The target was glutaminase from Leucobacter.

Target sequence: MTAERTGAAERAARACAEAAEQLRAAGVPAEALAEYVAPRRVLLWTRPATMRPLGDVWRIGPLLLGGSGELYALGRATRAAERGRPGYQSLSREERREIAAAALRGGYETGTPVNYDAVRIPLGPDESGPDPETPEAPEAPEASGAPRAPGAASADSAAPAGGPLTPSTGSTRRELPVGVADGEFRVRWRAGAPLAGAPTLRDFLAERVELLISPPF

Starting minibinder sequence: SIEEQIEILQEILGILKKELKKAEKIGEQEPSKEINRIIDALGDMIRATERMIEKLEFELAQQQ

Predicted starting complex, target first:
């Protein structure tokens, strides 16, 4: 990692931590965040879908901010509810009822809004390296590991903008709402917008946090 | 009724999405802080409308 990127990451992480502290100190209500866990066969039983709590977050435009400054791209939401009796309903409605029931099984009270399928945006020193898909890499050692100057050609930089941000390994690649430009982490104005001229994450959070603490109504 | 409220909000959601597309085209042709703030505000309104629909769908389901 270059020193410039490390400095930008530290500034972004600090801004997130400060924003979370300000929201907490002001008593701004947070929402639940959970991981959706699909149904699984466990030995002789099938465990129904559930949700694993991940703590509380604040929703800030296209972002979710955790209590310790964790940053996520906004995903989907549900409200915990009993599934009720099966009936003639569309497949999409049945799916939503299954997800709501999973939130209830995860321990949330009926009616509680729960965010799920959010995508972690890594900002700190614990950032993952390049995104290696499942490293099912067999064995063939690279005999000629000559050090190549990493070309400035980041061939994977042109990923098309898409819908919700998920780190799916399939053929779908989605653009995160946060990226690095001009030495700073910045928040895109919209999906597909360039980062040049976009607000820094620090400035974005400062403005939005002030609105959450002191709403203009 | 709750069903009628959901229908109205879905119509509003459609209008907001159309306005967002218009604003995005303007911002591509003539970038400015003003148009970017409008785009951002439309995004916020869309997300808020979706949350209202989710809440009303939950309430409708509880009426069984």
């Amino acid at each position: 990692m270059t020193a410039e990127r490390t400095g930008a990451a530290e500034r972004a992480a600090r801004a997130c931590a400060e924003a979370a502290e300000q929201l907490r100190a002001a008593g701004v209500p947070a929402e639940a965040l959970a991981e959706y866990v699909a149904p699984r066969r466990v030995l002789l039983w099938t465990r129904p879908a559930t949700m694993r709590p991940l703590g509380d977050v604040w929703r800030i435009g296209p972002l979710l901010l955790g209590g310790s400054g964790e940053l996520y791209a906004l995903g989907r939401a549900t409200r915990a509810a009993e599934r009720g009796r099966p009936g003639y309903q569309s497949l999409s409605r049945e799916e939503r009822r299954e997800i709501a029931a999973a939130a209830l099984r995860g321990g949330y009270e009926t009616g509680t809004p729960v965010n799920y399928d959010a995508v972690r945006i890594p900002l700190g020193p614990d950032e993952s390296g390049p995104d290696p898909e499942t490293p099912e890499a067999p064995e063939a050692p690279e005999a000629s590991g000559a050090p190549r100057a990493p070309g400035a050609a980041s061939a994977d930089s042109a990923a098309p903008a898409g819908g919700p941000l998920t780190p799916s390994t399939g053929s779908t690649r989605r653009e995160l709402p946060v990226g690095v430009a001009d030495g700073e982490f910045r928040v895109r104005w919209r999906a597909g917008a360039p980062l040049a001229g976009a607000p820094t994450l620090r400035d974005f959070l400062a403005e939005r946090v002030e609105l959450l603490i002191s709403p203009p109504f | 009724s709750i069903e009628e409220q959901i229908e109205i909000l879905q119509e509003i959601l459609g209008i907001l999405k159309k306005e967002l597309k218009k604003a995005e085209k303007i911002g591509e042709q003539e970038p400015s802080k003003e148009i970017n703030r409008i785009i951002d505000a439309l995004g916020d309104m869309i997300r808020a409308t979706e949350r209202m629909i989710e809440k009303l769908e939950f309430e409708l389901a509880q009426q069984q």

All structures and effects on binding here came from a prediction model and are presumably sensible estimates, but none was measured.

## Variant 1: Arg51→Glu

Arg51, on the binder's second helix, formed a salt bridge with target Glu31 and a hydrogen bond to target Asn115, while lying against the like-charged target Arg59. With Arg51→Glu, computed binding went down sharply, and the starting design stayed the parent. The variant could not be placed reliably on the target. Reversing the charge probably turned the attraction to Glu31 into repulsion.

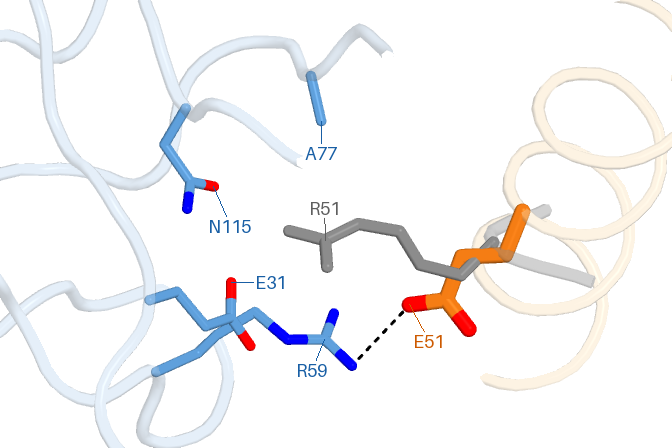
Arg51→Glu, with the old side chain in gray, the new one in orange, and target Glu31, Arg59, Ala77 and Asn115 in blue. Here and below, any dashes link polar atoms that lie close in one sampled model; the discussion ignores those that don't recur across predictions.

## Variant 2: Gln62→Phe

Near the end of the second helix, Gln62 only grazed target Ala81 and Thr110. Phenylalanine here was expected to hurt badly and was not kept. No dependable binding geometry emerged, and the faint contacts of the glutamine did not explain so large a loss.

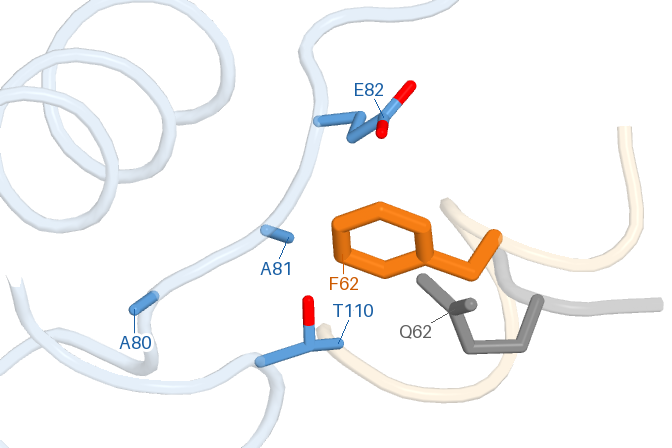
Gln62→Phe overlaid on the parent's pose, near target Ala80, Ala81, Glu82 and Thr110.

## Variant 3: Glu54→Tyr

Glu54, also on the second helix, rested against target Ala77. Computed binding went far down when it became tyrosine, so the parent was retained. The binder's position became uncertain. The bulky ring may have been hard to accommodate, or the negative charge may have mattered.

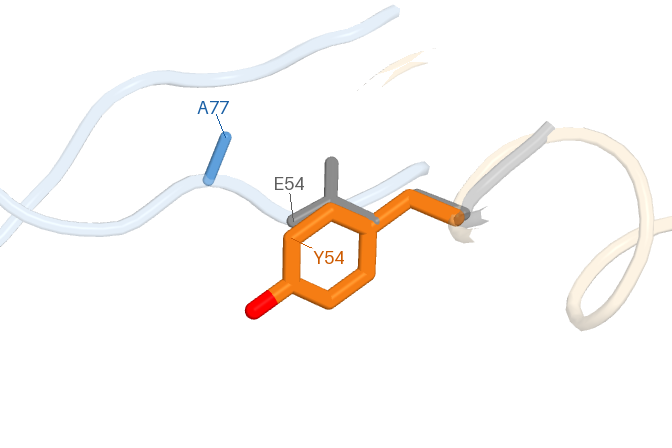
Glu54→Tyr superimposed on the parent's pose, beside target Ala77.

## Variant 4: Glu24→Leu

On the first helix, Glu24 lay against Arg190 in a target loop. Glu24→Leu left computed binding about level and was not carried forward. The binder shifted, with the leucine just brushing target Trp189, Arg190 and Ala193. Binder Leu20 gained contact with Trp189 as binder Asn36 lost it, so the rearrangement may have been an even trade.

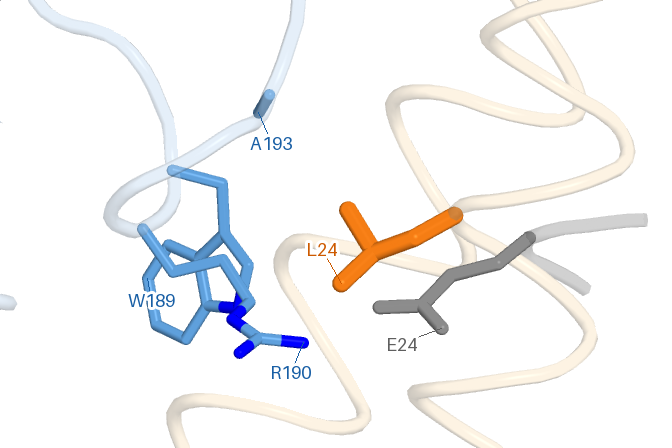
Glu24→Leu with target Trp189, Arg190 and Ala193.

## Variant 5: Asn36→Ile

Asn36, early in the second helix, leaned on target Trp189. Isoleucine was expected neither to help nor to hurt, and the parent kept its asparagine. The new side chain met the same tryptophan, and binder Glu28 picked up packing against target Arg190. A more hydrophobic contact at position 36 apparently offered little by itself.

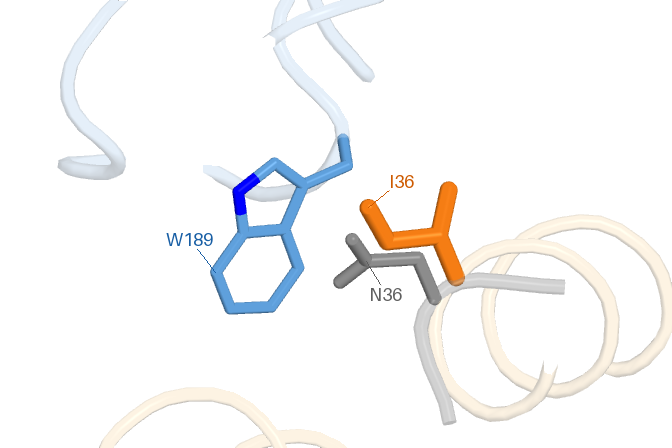
Asn36→Ile next to target Trp189.

## Variant 6: Arg51→Ala

This substitution trimmed to a methyl group the arginine that reached target Glu31, Arg59 and Asn115. Computed binding went down, leaving the parent in place. The prediction gave no trustworthy arrangement of the complex. Alanine can supply neither a salt bridge nor a side-chain hydrogen bond, which suggested that losing the arginine was costly even without a charge reversal.

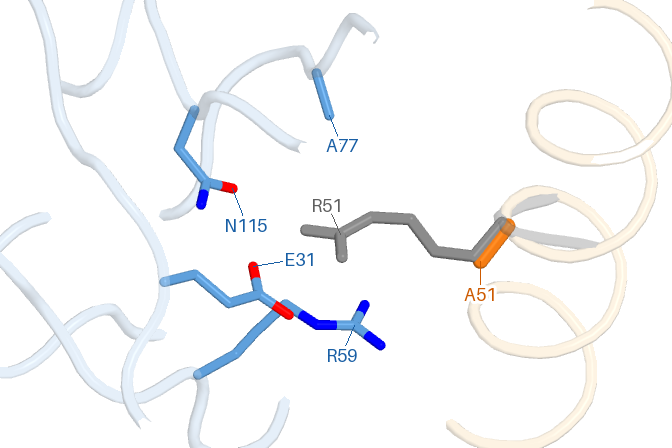
Arg51→Ala laid onto the parent's pose, among target Glu31, Arg59, Ala77 and Asn115.

## Variant 7: Arg51→His

Histidine took the place of Arg51, the binder's partner for target Glu31 and Asn115. The substitution was expected to hurt severely and was dropped. The variant found no well-defined position on the target. Histidine is shorter than arginine and mostly uncharged at neutral pH, so it probably could not maintain the salt bridge.

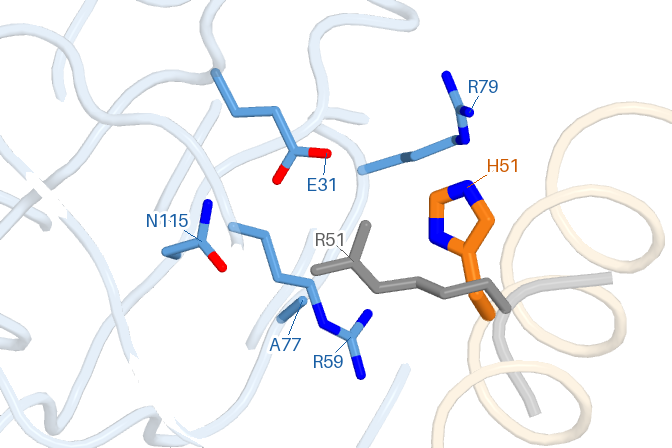
Arg51→His with target Glu31, Arg59, Arg79 and Asn115.

## Variant 8: Asn36→Leu

Asn36, in contact with target Trp189, was changed to leucine. Computed binding went down steeply, and the parent stood. No reliable complex was available to explain the loss. Because the equally large and similarly hydrophobic isoleucine had been tolerated, side-chain shape was a more plausible cause than lost polarity.

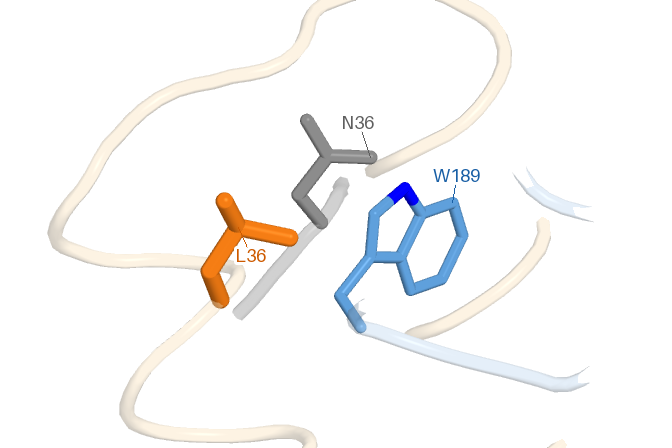
Asn36→Leu beside target Trp189.

## Variant 9: Arg51→Lys

Arg51→Lys preserved the positive charge facing target Glu31 but altered the group that hydrogen-bonded to target Asn115. It was expected to hurt greatly and was not adopted. How the variant would sit on the target was unclear. Charge alone seemed insufficient: arginine reaches farther, and its flat guanidinium group can donate hydrogen bonds to separate partners more readily than lysine's compact amine.

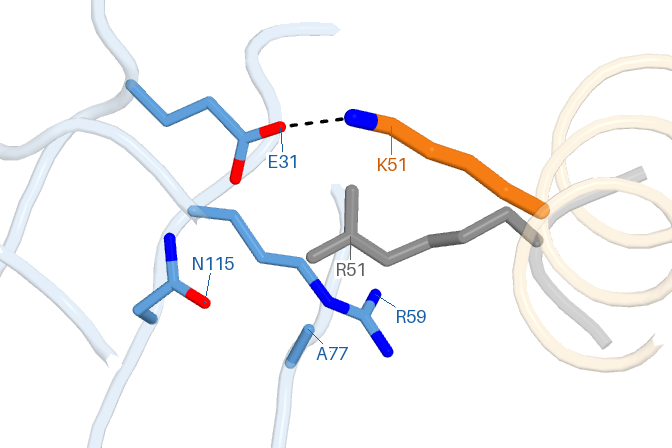
Arg51→Lys among target Glu31, Arg59, Ala77 and Asn115.

## Variant 10: Asp40→Met

Asp40, on the second helix, formed a salt bridge with Arg208 on a target helix. With methionine, computed binding went up strongly, and this variant became the parent.

The binder shifted, and Met40 nestled against target Val187, Arg188, Trp189, Pro199 and Phe204. Binder Leu20 and Glu24 came against Trp189, with Glu24 also hydrogen-bonding to it. In exchange, Glu24 lost its packing with target Arg190, binder Asn36 left Trp189, and binder Arg51 lost its hydrogen bond to target Asn115. Covering this largely hydrophobic patch with a flexible, nonpolar side chain probably outweighed those losses and the former salt bridge.

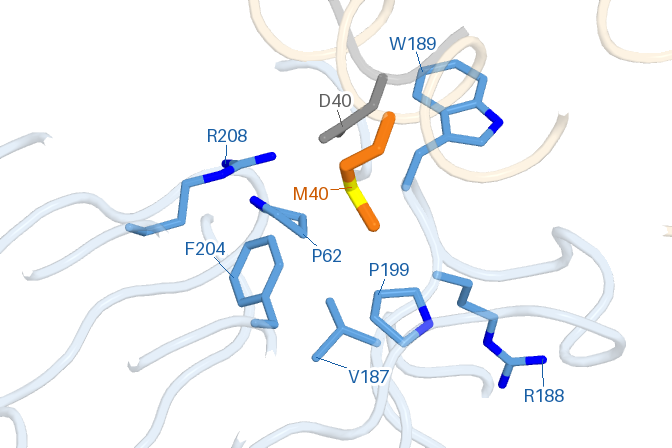
Asp40→Met with target Val187, Arg188, Trp189, Pro199, Phe204 and Arg208.

## Variant 11: Arg47→Lys

In the new parent, Arg47 in the middle of the second helix hydrogen-bonded to the backbone of target Gly61 and Trp189 and lay against target Gly61 and Pro62. Lysine sent computed binding far down and was not kept. It made only glancing contact with target Arg59, and binder Glu24 lost its hydrogen bond to Trp189. The guanidinium group was probably needed to span the backbones of these target loops.

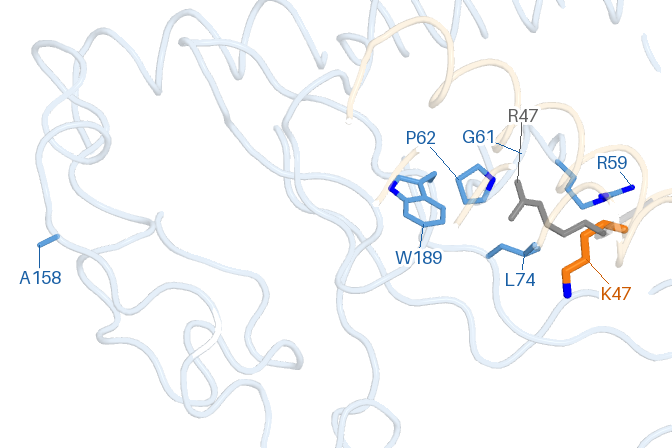
Arg47→Lys near target Arg59, Gly61, Pro62 and Trp189.

## Variant 12: Glu24→Tyr

Binder Glu24 now touched and hydrogen-bonded to target Trp189 and formed a salt bridge with target Arg190. Tyrosine was expected to hurt, so the glutamate stayed. The binder moved and the ring scarcely reached Arg190. Binder Met40 also lost contact with target Arg188, and binder Arg47 lost its bond to the Trp189 backbone. Glu24 seemed to matter more here than in the starting design, where it lacked these polar bonds and leucine had been tolerated.

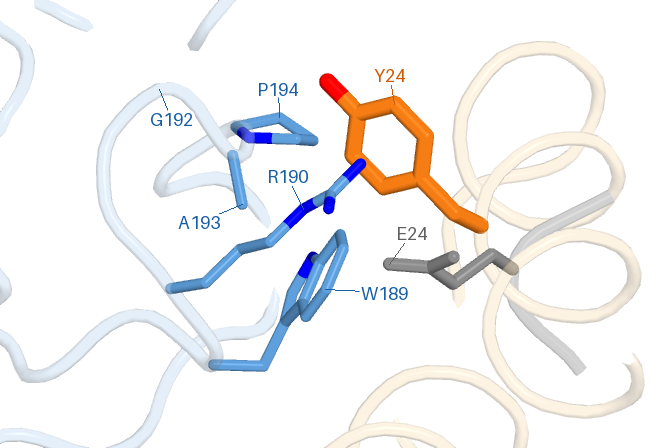
Glu24→Tyr beside target Trp189, Arg190, Ala193 and Pro194.

## Variant 13: Arg47→Tyr

Tyrosine replaced the binder arginine that held the backbone of target Gly61 and Trp189. Computed binding went down by a wide margin, and the parent was unchanged. In a shifted pose, the ring settled against target Arg59 and Leu74. Binder Glu24 lost its hydrogen bond to Trp189, while binder Asn36 and Arg51 lost their packing with target Gly197 and Arg59, respectively. As with lysine, the missing backbone hydrogen bonds were a likely cause, and aromatic contact did not appear to compensate.

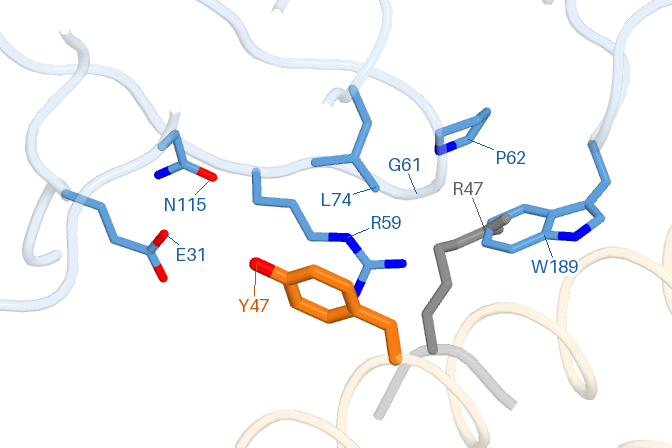
Arg47→Tyr with target Arg59, Gly61, Pro62, Leu74 and Trp189.

## Variant 14: Arg51→Met

The parent's Arg51 paired with target Glu31 and lay along target Arg59, close to the positive charges of both Arg59 and target Arg79. Methionine was expected to hurt considerably and was set aside. It preserved the contact with Arg59 but not the salt bridge. Relief from the nearby like charges was apparently worth much less than the pairing with Glu31.

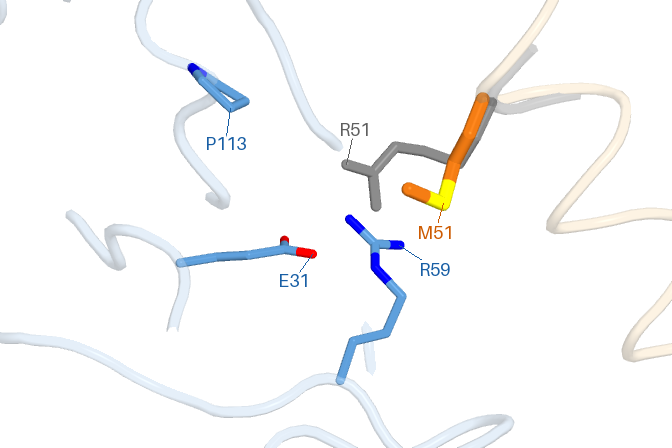
Arg51→Met among target Glu31, Arg59 and Pro113.

## Variant 15: Arg51→Glu

The charge reversal at Arg51, the salt-bridge partner of target Glu31, was repeated in the parent carrying Met40. Computed binding again went down sharply, and arginine was retained. This time the complex was interpretable, with Glu51 close to the like-charged Glu31. Binder Arg47 gained contact with target Leu74 and binder Glu57 a salt bridge with target Arg96, but these seemingly could not offset exchanging an attraction for a repulsion.

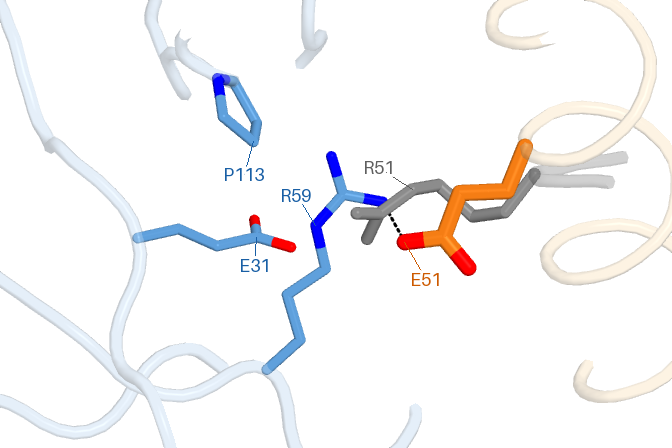
Arg51→Glu with target Glu31, Arg59 and Pro113.

## Variant 16: Glu28→Phe

Glu28, toward the end of the first helix, had no consistent contact with the target in this parent. Glu28→Phe was expected to help, and it joined Met40 in a new parent.

The ring lay against target Trp189, Arg190, Ala193 and Pro194, while binder Pro31 and Lys33 reached target Pro194 and Gly197, respectively. Binder Leu20 lost contact with Trp189, and binder Arg47 gave up both its contact with target Pro62 and its bond to the Trp189 backbone. The gain probably came from turning an idle charged position into a broad nonpolar surface for the target loop.

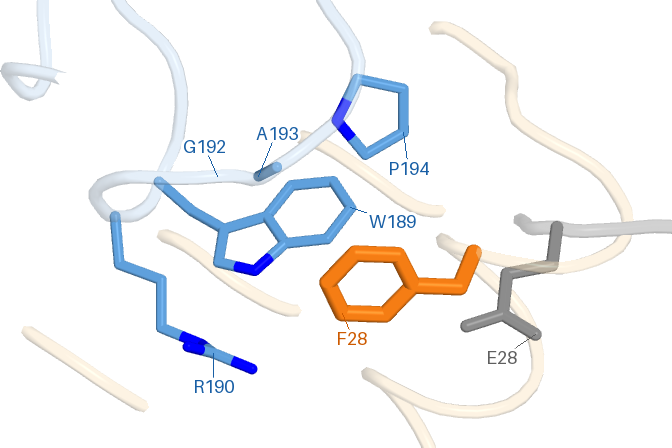
Glu28→Phe beside target Trp189, Arg190, Gly192, Ala193 and Pro194.

## Variant 17: Asp44→Ser

Asp44, a helical turn beyond binder Met40, formed a salt bridge with target Arg208. Serine drove computed binding far down, so the parent kept its aspartate. The variant had no convincing placement on the target. A short, neutral side chain probably left Arg208 without a charged partner, particularly as position 40 no longer supplied one.

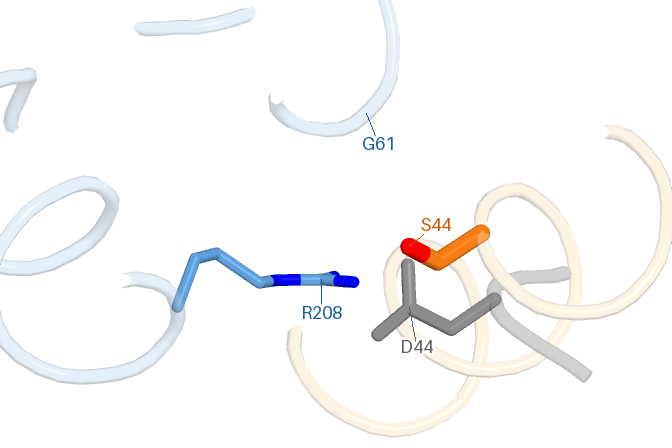
Asp44→Ser near target Gly61 and Arg208.

## Variant 18: Ile39→Ala

Ile39, on the second helix, rested against target Trp189. Computed binding went up with alanine, and the substitution was carried forward. Ala39 still touched Trp189. Binder Asn36 gained contact with Trp189 and target Ala198, and binder Met40 with target Pro62, although binder Phe28 lost contact with target Arg190. Removing the branched side chain may have let its neighbors settle more closely around the tryptophan.

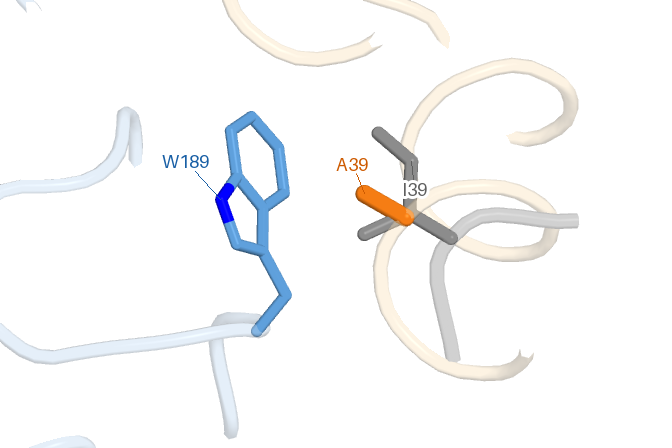
Ile39→Ala next to target Trp189.

## Final design

The best design of the series carried Glu28→Phe + Ile39→Ala + Asp40→Met. Its computed binding was far above that of the starting design, and its interface was predicted with confidence.

Final sequence: SIEEQIEILQEILGILKKELKKAEKIGFQEPSKEINRIAMALGDMIRATERMIEKLEFELAQQQ

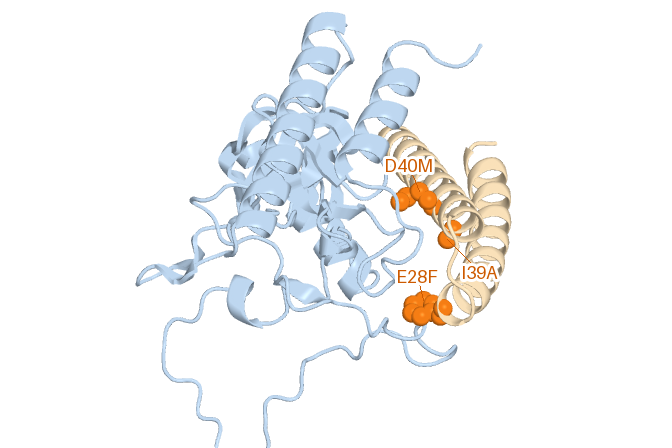
The whole final complex, with the target in pale blue, the binder in pale orange and the side chains that differ from the start as orange spheres.

## What the predictions favored

Around target Trp189, the predictions favored nonpolar side chains of suitable size. Methionine at binder position 40 brought the largest gain and ended up against target Pro62, Trp189 and Phe204. Phenylalanine at 28 covered target Ala193 and Pro194 and, in the final complex, the target loop from Pro138 to Pro141. At 39, a small alanine did better than isoleucine.

The preferred polar contacts were specific: binder Arg47 for the backbone of target Gly61, binder Arg51 for target Glu31, and binder Asp44 for target Arg208. Once Met40 was present, glutamate at 24 suited target Trp189 and Arg190. Farther along the second helix, Glu54, Lys55 and Phe58 gathered around target Arg79, with Glu54 forming a salt bridge, although positions 55 and 58 were never varied.

The predictions argued against replacing Arg47 or Arg51, even with lysine, and against exchanging Asp44 for serine. They also disfavored tyrosine at 24 or 54, leucine at 36 and phenylalanine at 62. Added hydrophobic bulk was expected to help at positions 28 and 40, where it met nonpolar target surface and left the charged anchors at 44, 47 and 51 in place.